# Exploring a nanobody interface with a YbjN domain

The target is a YbjN domain-containing protein from Catalimonadaceae.

Target sequence: MDLLQFLQNLAEELEGSFSEYDEHTSVIVVPMKDGRFQSVQGKIHSLDDQDTKMITFTSKVCPYYHQMDLVDFMTENKKMIFSKFTVDNTFIKTEASVFLEFVSDHNKNFLKDMIHEVAEMADKWEHKLTGLDVF

Starting nanobody, numbered sequentially along its chain: QVQLQESGGGLVQAGGSLRLSCAASGSVKNILLMGWYRQAPGKLRELVAAIFKDGKTYYADSVKGRFTISRDNAKNTVYLQMNSLKAEDTAVYYCNALAFIDGDTENYWGQGTQVTVSS

Here is the predicted structure of the unmutated complex.
Amino acid sequence: MDLLQFLQNLAEELEGSFSEYDEHTSVIVVPMKDGRFQSVQGKIHSLDDQDTKMITFTSKVCPYYHQMDLVDFMTENKKMIFSKFTVDNTFIKTEASVFLEFVSDHNKNFLKDMIHEVAEMADKWEHKLTGLDVF
Amino acid sequence: QVQLQESGGGLVQAGGSLRLSCAASGSVKNILLMGWYRQAPGKLRELVAAIFKDGKTYYADSVKGRFTISRDNAKNTVYLQMNSLKAEDTAVYYCNALAFIDGDTENYWGQGTQVTVSS
């Protein structure tokens, strides 16, 4: 089973949908509570040795600004199982990475739970921080 | 960027039918999900139905069996067929698209179309 077929099957098990954006980037959209949907981006990249490939799953939480207090996010990281909140240049995200060779039927349940946590924690904290019930 | 043009709202008798349309333009190949939400006066906006790029559909419990979401890929248009309409279906109906553009996802909304169900 190739990678794209596997991710599509995994998205189906999450009751969501898989879309390939390019050779290295895919998106899984996962249904959440209250009619919300959360996207998880999967991005393939190589480590320095060229032979080792990783896939990183991320989901967007909220914009980052430099005076933001990050302690609540760091405290929540201690409780999360598969993923962590991270900061990039512009956003707080949930994130988990695995070696690409780990993406297989043998590890399907782990990958499903990991991707679900990435989506669910991003959705939960985005909703908590915005307080918007109308979107 | 994605633009959404809604049509098909109006006044209808209870038990009647309406069909809403939402035409998408712009970066339509980047759309992951399209759907319909509604907002009645004094209530929060709620999901009505959604359709994924791969054709999978979702419905709110309140509309299951009465409403059908569908898509015409040639026209980049999503439809909501609303049958057996009830007074509680009265609301402004909004088209929504979730799109992946420039490495990020974003929601786009239509202007809304009024549906009024009279007894």

All structures and binding changes here are computed predictions, not measurements.

Trial 1. Y58->D, in the binder's CDR2, is predicted to weaken binding. The tyrosine hydrogen-bonds to the backbone of target E15 and lies against E15 and P31. Aspartate keeps none of this and only grazes target F37, while binder F52 loses contact with target G16. A short, charged side chain probably makes poor cover for this partly nonpolar patch. The starting sequence remains the working design.

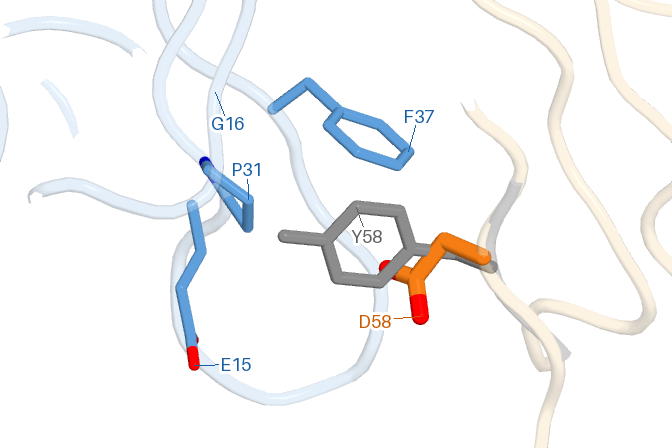
Y58->D near target E15, P31 and F37, with the old side chain in gray, the new one in orange and target residues in blue. In every panel, a dashed line is a polar contact in that particular model; the text goes by what most predictions agree on, which may be fewer bonds.

Trial 2. Were the binder to take on F52->H in CDR2, the expected result would be about the same binding. Phenylalanine covers target G16, S17, V29 and F37. Histidine keeps only S17 but adds a hydrogen bond to target S19, while binder K56 picks up G16 and binder Y58 bonds to S17. These new contacts may offset the lost hydrophobic ones. The working design keeps F52.

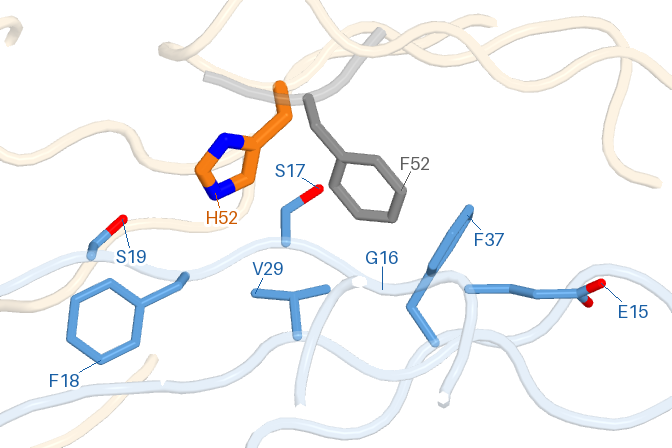
F52->H with target G16, S17, S19, V29 and F37.

Trial 3. L33->F + F52->Y + L98->F, one substitution in each CDR, is predicted to lower affinity sharply. Each new side chain gains something on the target: F33 reaches V29, Y52 bonds to the E15 backbone, and F98 reaches S39. However, binder L32, A50 and Y58 each lose a contact. Three larger side chains around target V29 may crowd the interface, though no single one can be blamed. None is kept.

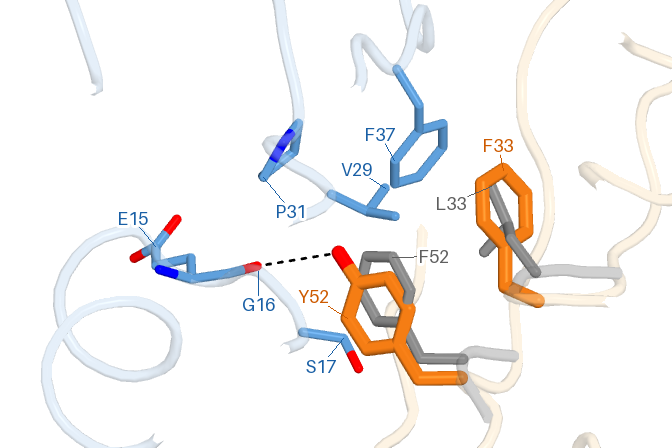
F52->Y and L33->F around target E15, V29 and F37.

Trial 4. The modelled outcome of K56->P + Y58->T + L98->F is a loss of binding. In CDR2, proline gives up lysine's faint touch on the target, and threonine forfeits tyrosine's hold on target E15 and P31. F98 spreads across target V29, F37, Q38 and S39, but binder L32 and F100 lose packing and T105 loses its bond to target K60. The larger ring may displace its neighbours, although the CDR2 changes could also account for the drop. The working design stands.

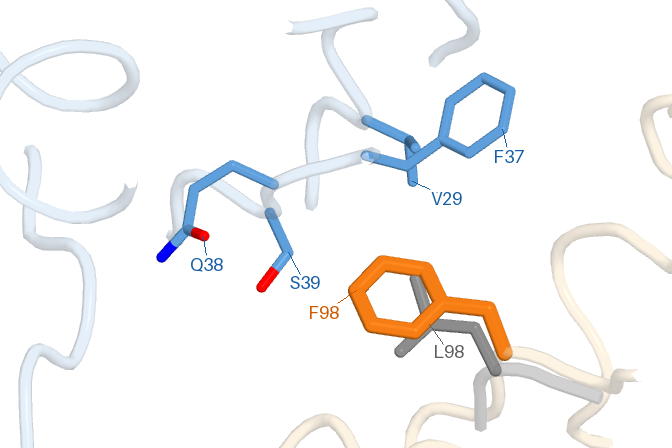
L98->F against target V29, F37, Q38 and S39.

Trial 5. The predicted consequence of Y58->W is weakened binding. Tryptophan leaves target E15 and P31 for G35 and F37. Binder L33 and Y37 find new contacts, including target F135, but framework residues Y37 and L47 both lose their hold on target G35. The bulky ring seems to disturb the way the framework sits, and it is not adopted.

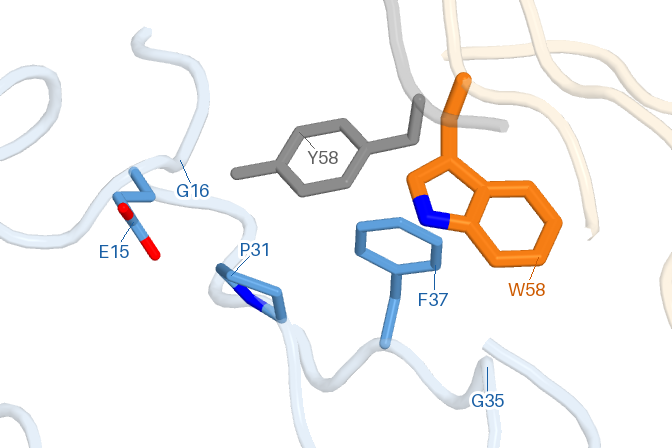
Y58->W among target E15, P31, G35 and F37.

Trial 6. With L33->E + F52->Y + Y58->N, predicted binding is far worse than that of the working design. The complex cannot be modelled reliably, so the new contacts are unknown. Placing a charge where L33 meets target F37 is a plausible cause, but the effects of the three substitutions cannot be separated. All are dropped.

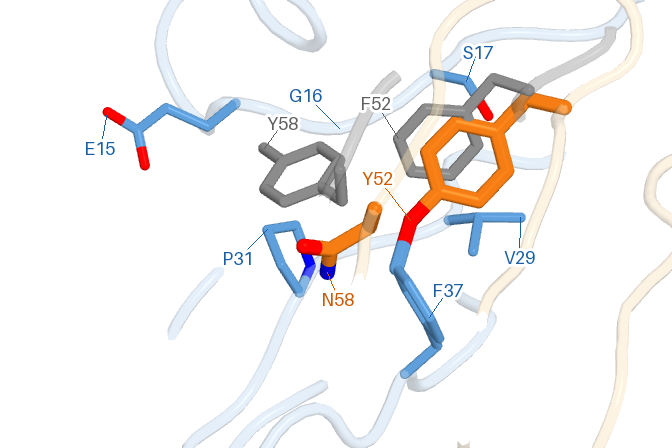
F52->Y and Y58->N, shown with target E15, G16, P31 and F37.

Trial 7. T105->S, in CDR3, strengthens predicted binding. Serine keeps threonine's hydrogen bond to target S39 and its backbone bond to target K60. Removing the methyl group costs some packing against S39, and binder G103 loses a backbone bond to target Q41, so the contacts do not explain the gain. S105 joins the working design.

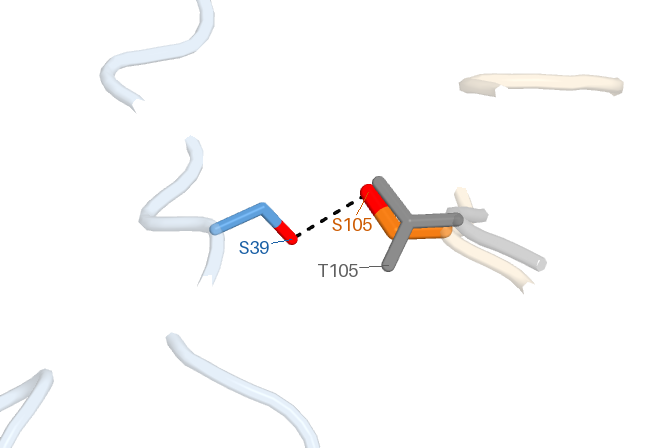
T105->S beside target S39.

Trial 8. Were the binder to adopt Y58->I, the prediction would be essentially no change in binding. In the working design, tyrosine bonds to the target's E15 backbone and touches P31 and F37. Isoleucine retains only F37. A compact hydrophobic side chain on that ring appears to be enough, making the hydrogen bond dispensable. With no gain, Y58 stays.

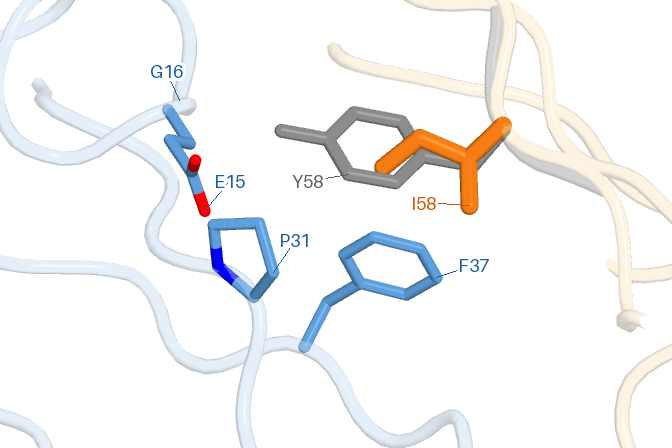
Y58->I near target E15, P31 and F37.

Trial 9. L33->V + F52->Y + Y58->I is predicted to enhance affinity. V33 and I58 both rest against target F37. Y52 keeps phenylalanine's contacts, and its hydroxyl supplies the bond to the target's E15 backbone that Y58 gives up. Binder L98 shifts from target V29 to F37, and binder E106 forms a salt bridge with target K60. Y52 also appeared in trials 3 and 6, so it may need compact, nonpolar neighbours. The gain belongs to the set, and all three are carried forward.

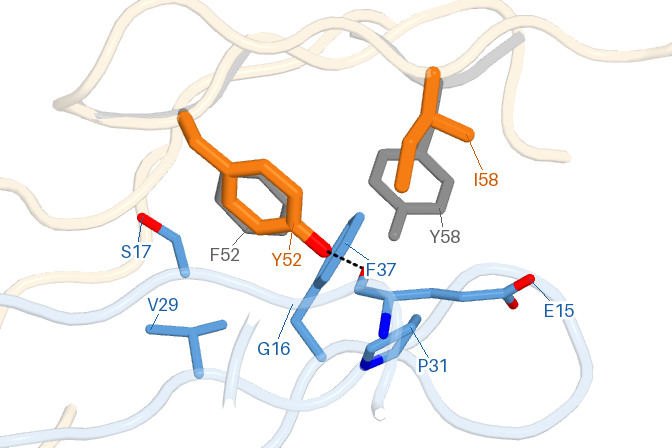
F52->Y and Y58->I with target E15, G16, S17, V29 and F37.

Trial 10. The computed outcome of G103->Y, in CDR3, is an improvement in binding. Glycine has no side chain and scarcely meets the target. Tyrosine lies against target Y21, D22 and T25, hydrogen-bonds to D22 and restores the backbone bond to Q41. A ring with a polar tip suits this mixed aromatic and polar surface, and apparently outweighs the loss of binder E106's salt bridge. Y103 enters the working design.

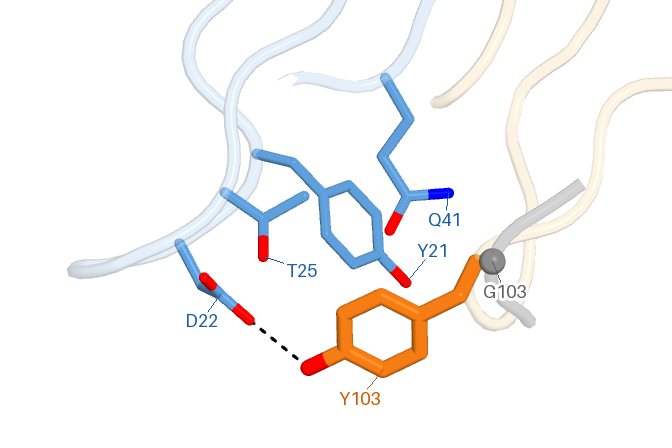
G103->Y beside target Y21, D22, T25 and Q41.

Trial 11. The predicted consequence of D54->L + F100->L + S105->L is greatly weakened binding. Position 54, in CDR2, is marginal with either side chain. In CDR3, L100 keeps target V27 but loses the ring's contacts with Y21 and Q41. L105 gains packing from target V29 to S39 while surrendering the hydrogen bonds to S39 and K60, and binder D102 loses its backbone bond to target Y21. Extra hydrophobic contact seems a poor exchange for these specific interactions, though the blame cannot be divided. The set is discarded.

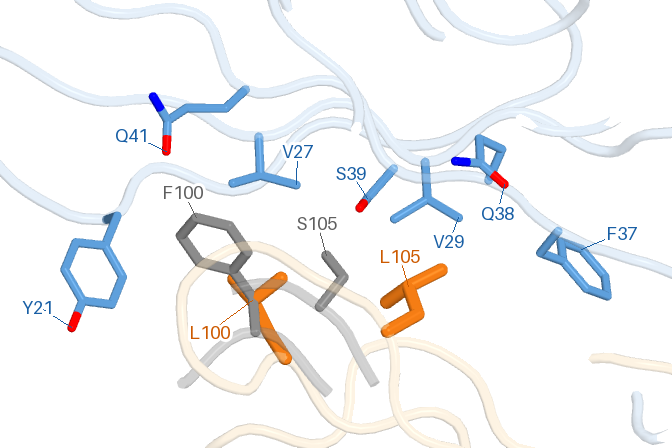
S105->L and F100->L with target Y21, V27, V29, S39 and Q41.

Trial 12. F100->Y + Y103->G + S105->D is expected to bind less well than the working design. Y100 adds a hydrogen bond to target Q41, and D105 adds one to the backbone of target S39. Glycine, however, abandons the tyrosine's hold on target Y21, D22 and T25. Since this reverses trial 10, it is the likeliest cause, and the other two substitutions remain untested alone. Nothing is carried forward.

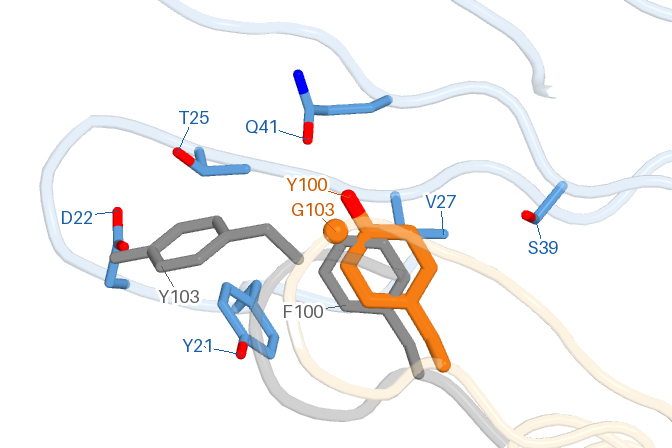
F100->Y and Y103->G near target Y21, D22, T25 and Q41.

Trial 13. Y103->D weakens binding in the prediction. Aspartate forms a salt bridge with target K43 but loses all of tyrosine's contacts, and binder D102 again lets go of target Y21. An exposed charge pair probably cannot replace a well-seated ring, especially with the acidic target D22 nearby. Y103 stays.

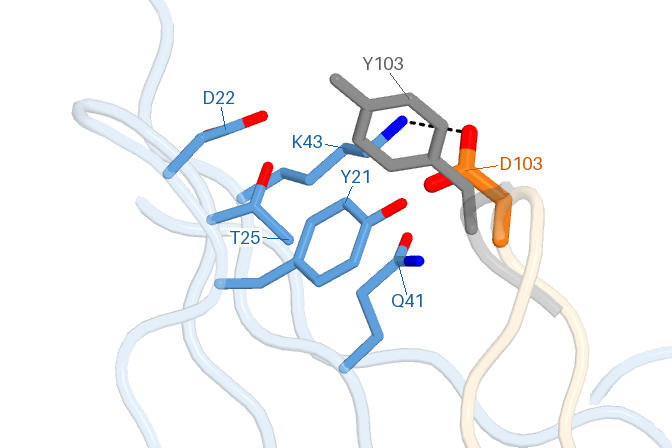
Y103->D with target Y21, D22, T25, Q41 and K43.

Trial 14. Were the binder to take on Y52->N, the result would be a large predicted loss of binding. Tyrosine spans target G16, S17, V29 and F37 and bonds to the E15 backbone, whereas asparagine only brushes G16 and S17. Binder K53 gains a contact with target S19, but K56, L98 and D104 each lose one. Since histidine could stand in for phenylalanine earlier, a ring seems to matter more here than hydrophobicity alone. The working design keeps Y52.

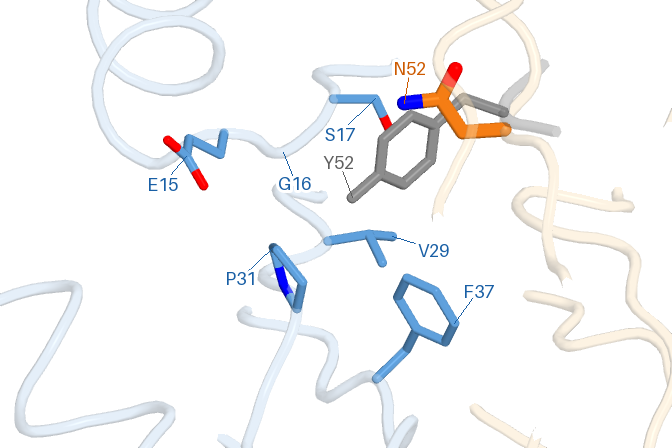
Y52->N with target E15, G16, S17, V29 and F37.

Trial 15. L32->D, in CDR1, is predicted to roughly preserve affinity. Aspartate still touches target V29 and adds a hydrogen bond to S19, and binder E106 regains its salt bridge with target K60. In exchange, binder Y52 loses target V29 and Y103 loses its backbone bond to target Q41. The changes appear to cancel, so L32 stays.

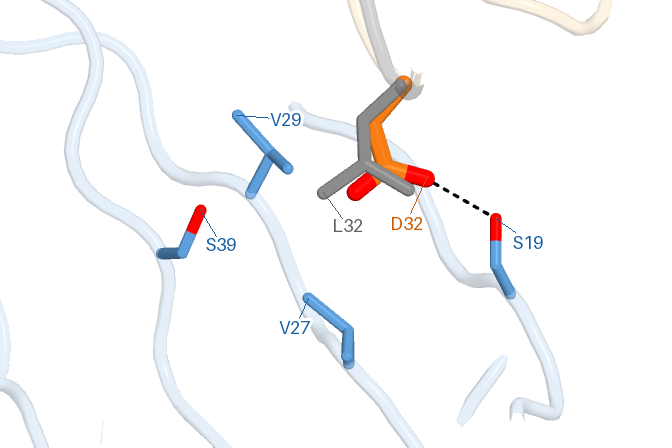
L32->D near target S19, V27 and V29.

Trial 16. The modelled outcome of I101->P, in CDR3, is a loss of binding. Neither side chain does more than graze target Y21, but binder Y103 loses its backbone bond to target Q41. Proline restricts the backbone and removes an amide hydrogen, so the cost probably comes through loop shape. The substitution is not kept.

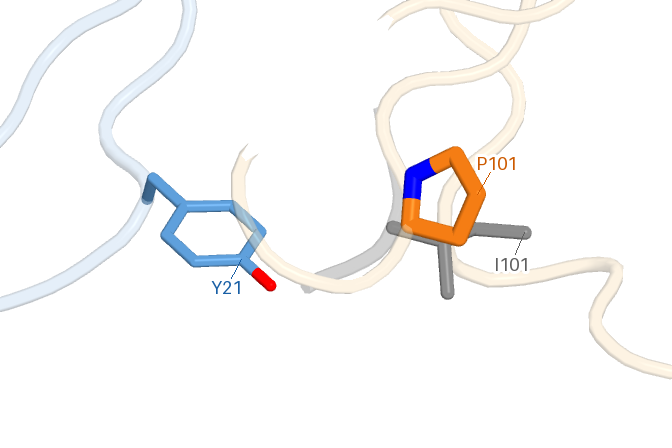
I101->P beside target Y21.

The best design overall is the one from trial 10. It carries L33->V + F52->Y + Y58->I + G103->Y + T105->S and is predicted to bind far better than the starting nanobody, with a confidently modelled interface.

Final sequence: QVQLQESGGGLVQAGGSLRLSCAASGSVKNILVMGWYRQAPGKLRELVAAIYKDGKTIYADSVKGRFTISRDNAKNTVYLQMNSLKAEDTAVYYCNALAFIDYDSENYWGQGTQVTVSS

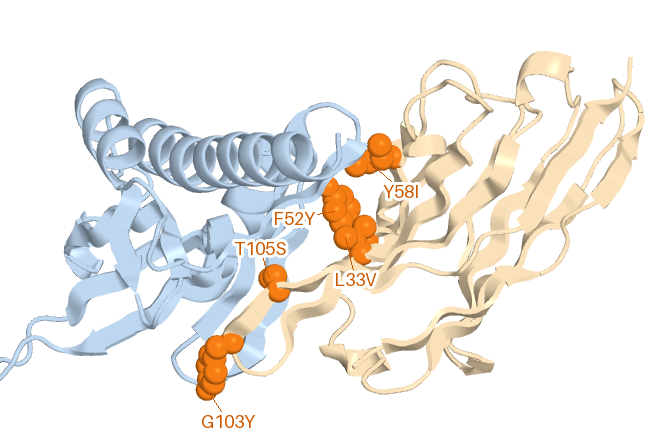
The final complex, with the target in pale blue, the binder in pale orange and side chains that differ from the start as orange spheres.

For this target, the predictions favor compact nonpolar side chains around its strand residues V29 and F37, supplied by binder L32, V33, L47, A50, I58 and L98. Binder position 52 suits an aromatic ring, with tyrosine also reaching the target's E15 backbone, while framework Y37 bonds to the backbone of target G35.

In CDR3, they favor tyrosine at 103 against target Y21, D22 and T25, and a small hydroxyl side chain at 105 for target S39. The best design also keeps F100 against target Y21, V27 and Q41, and D104 paired with target K60, though neither was changed alone.

The predictions argue against aspartate or tryptophan at binder position 58, asparagine at 52, glycine or aspartate at 103, and proline at 101. Extra bulk at 33 and 98, a charge at 33, and leucines at 100 and 105 also look risky, but that evidence comes only from combined substitutions.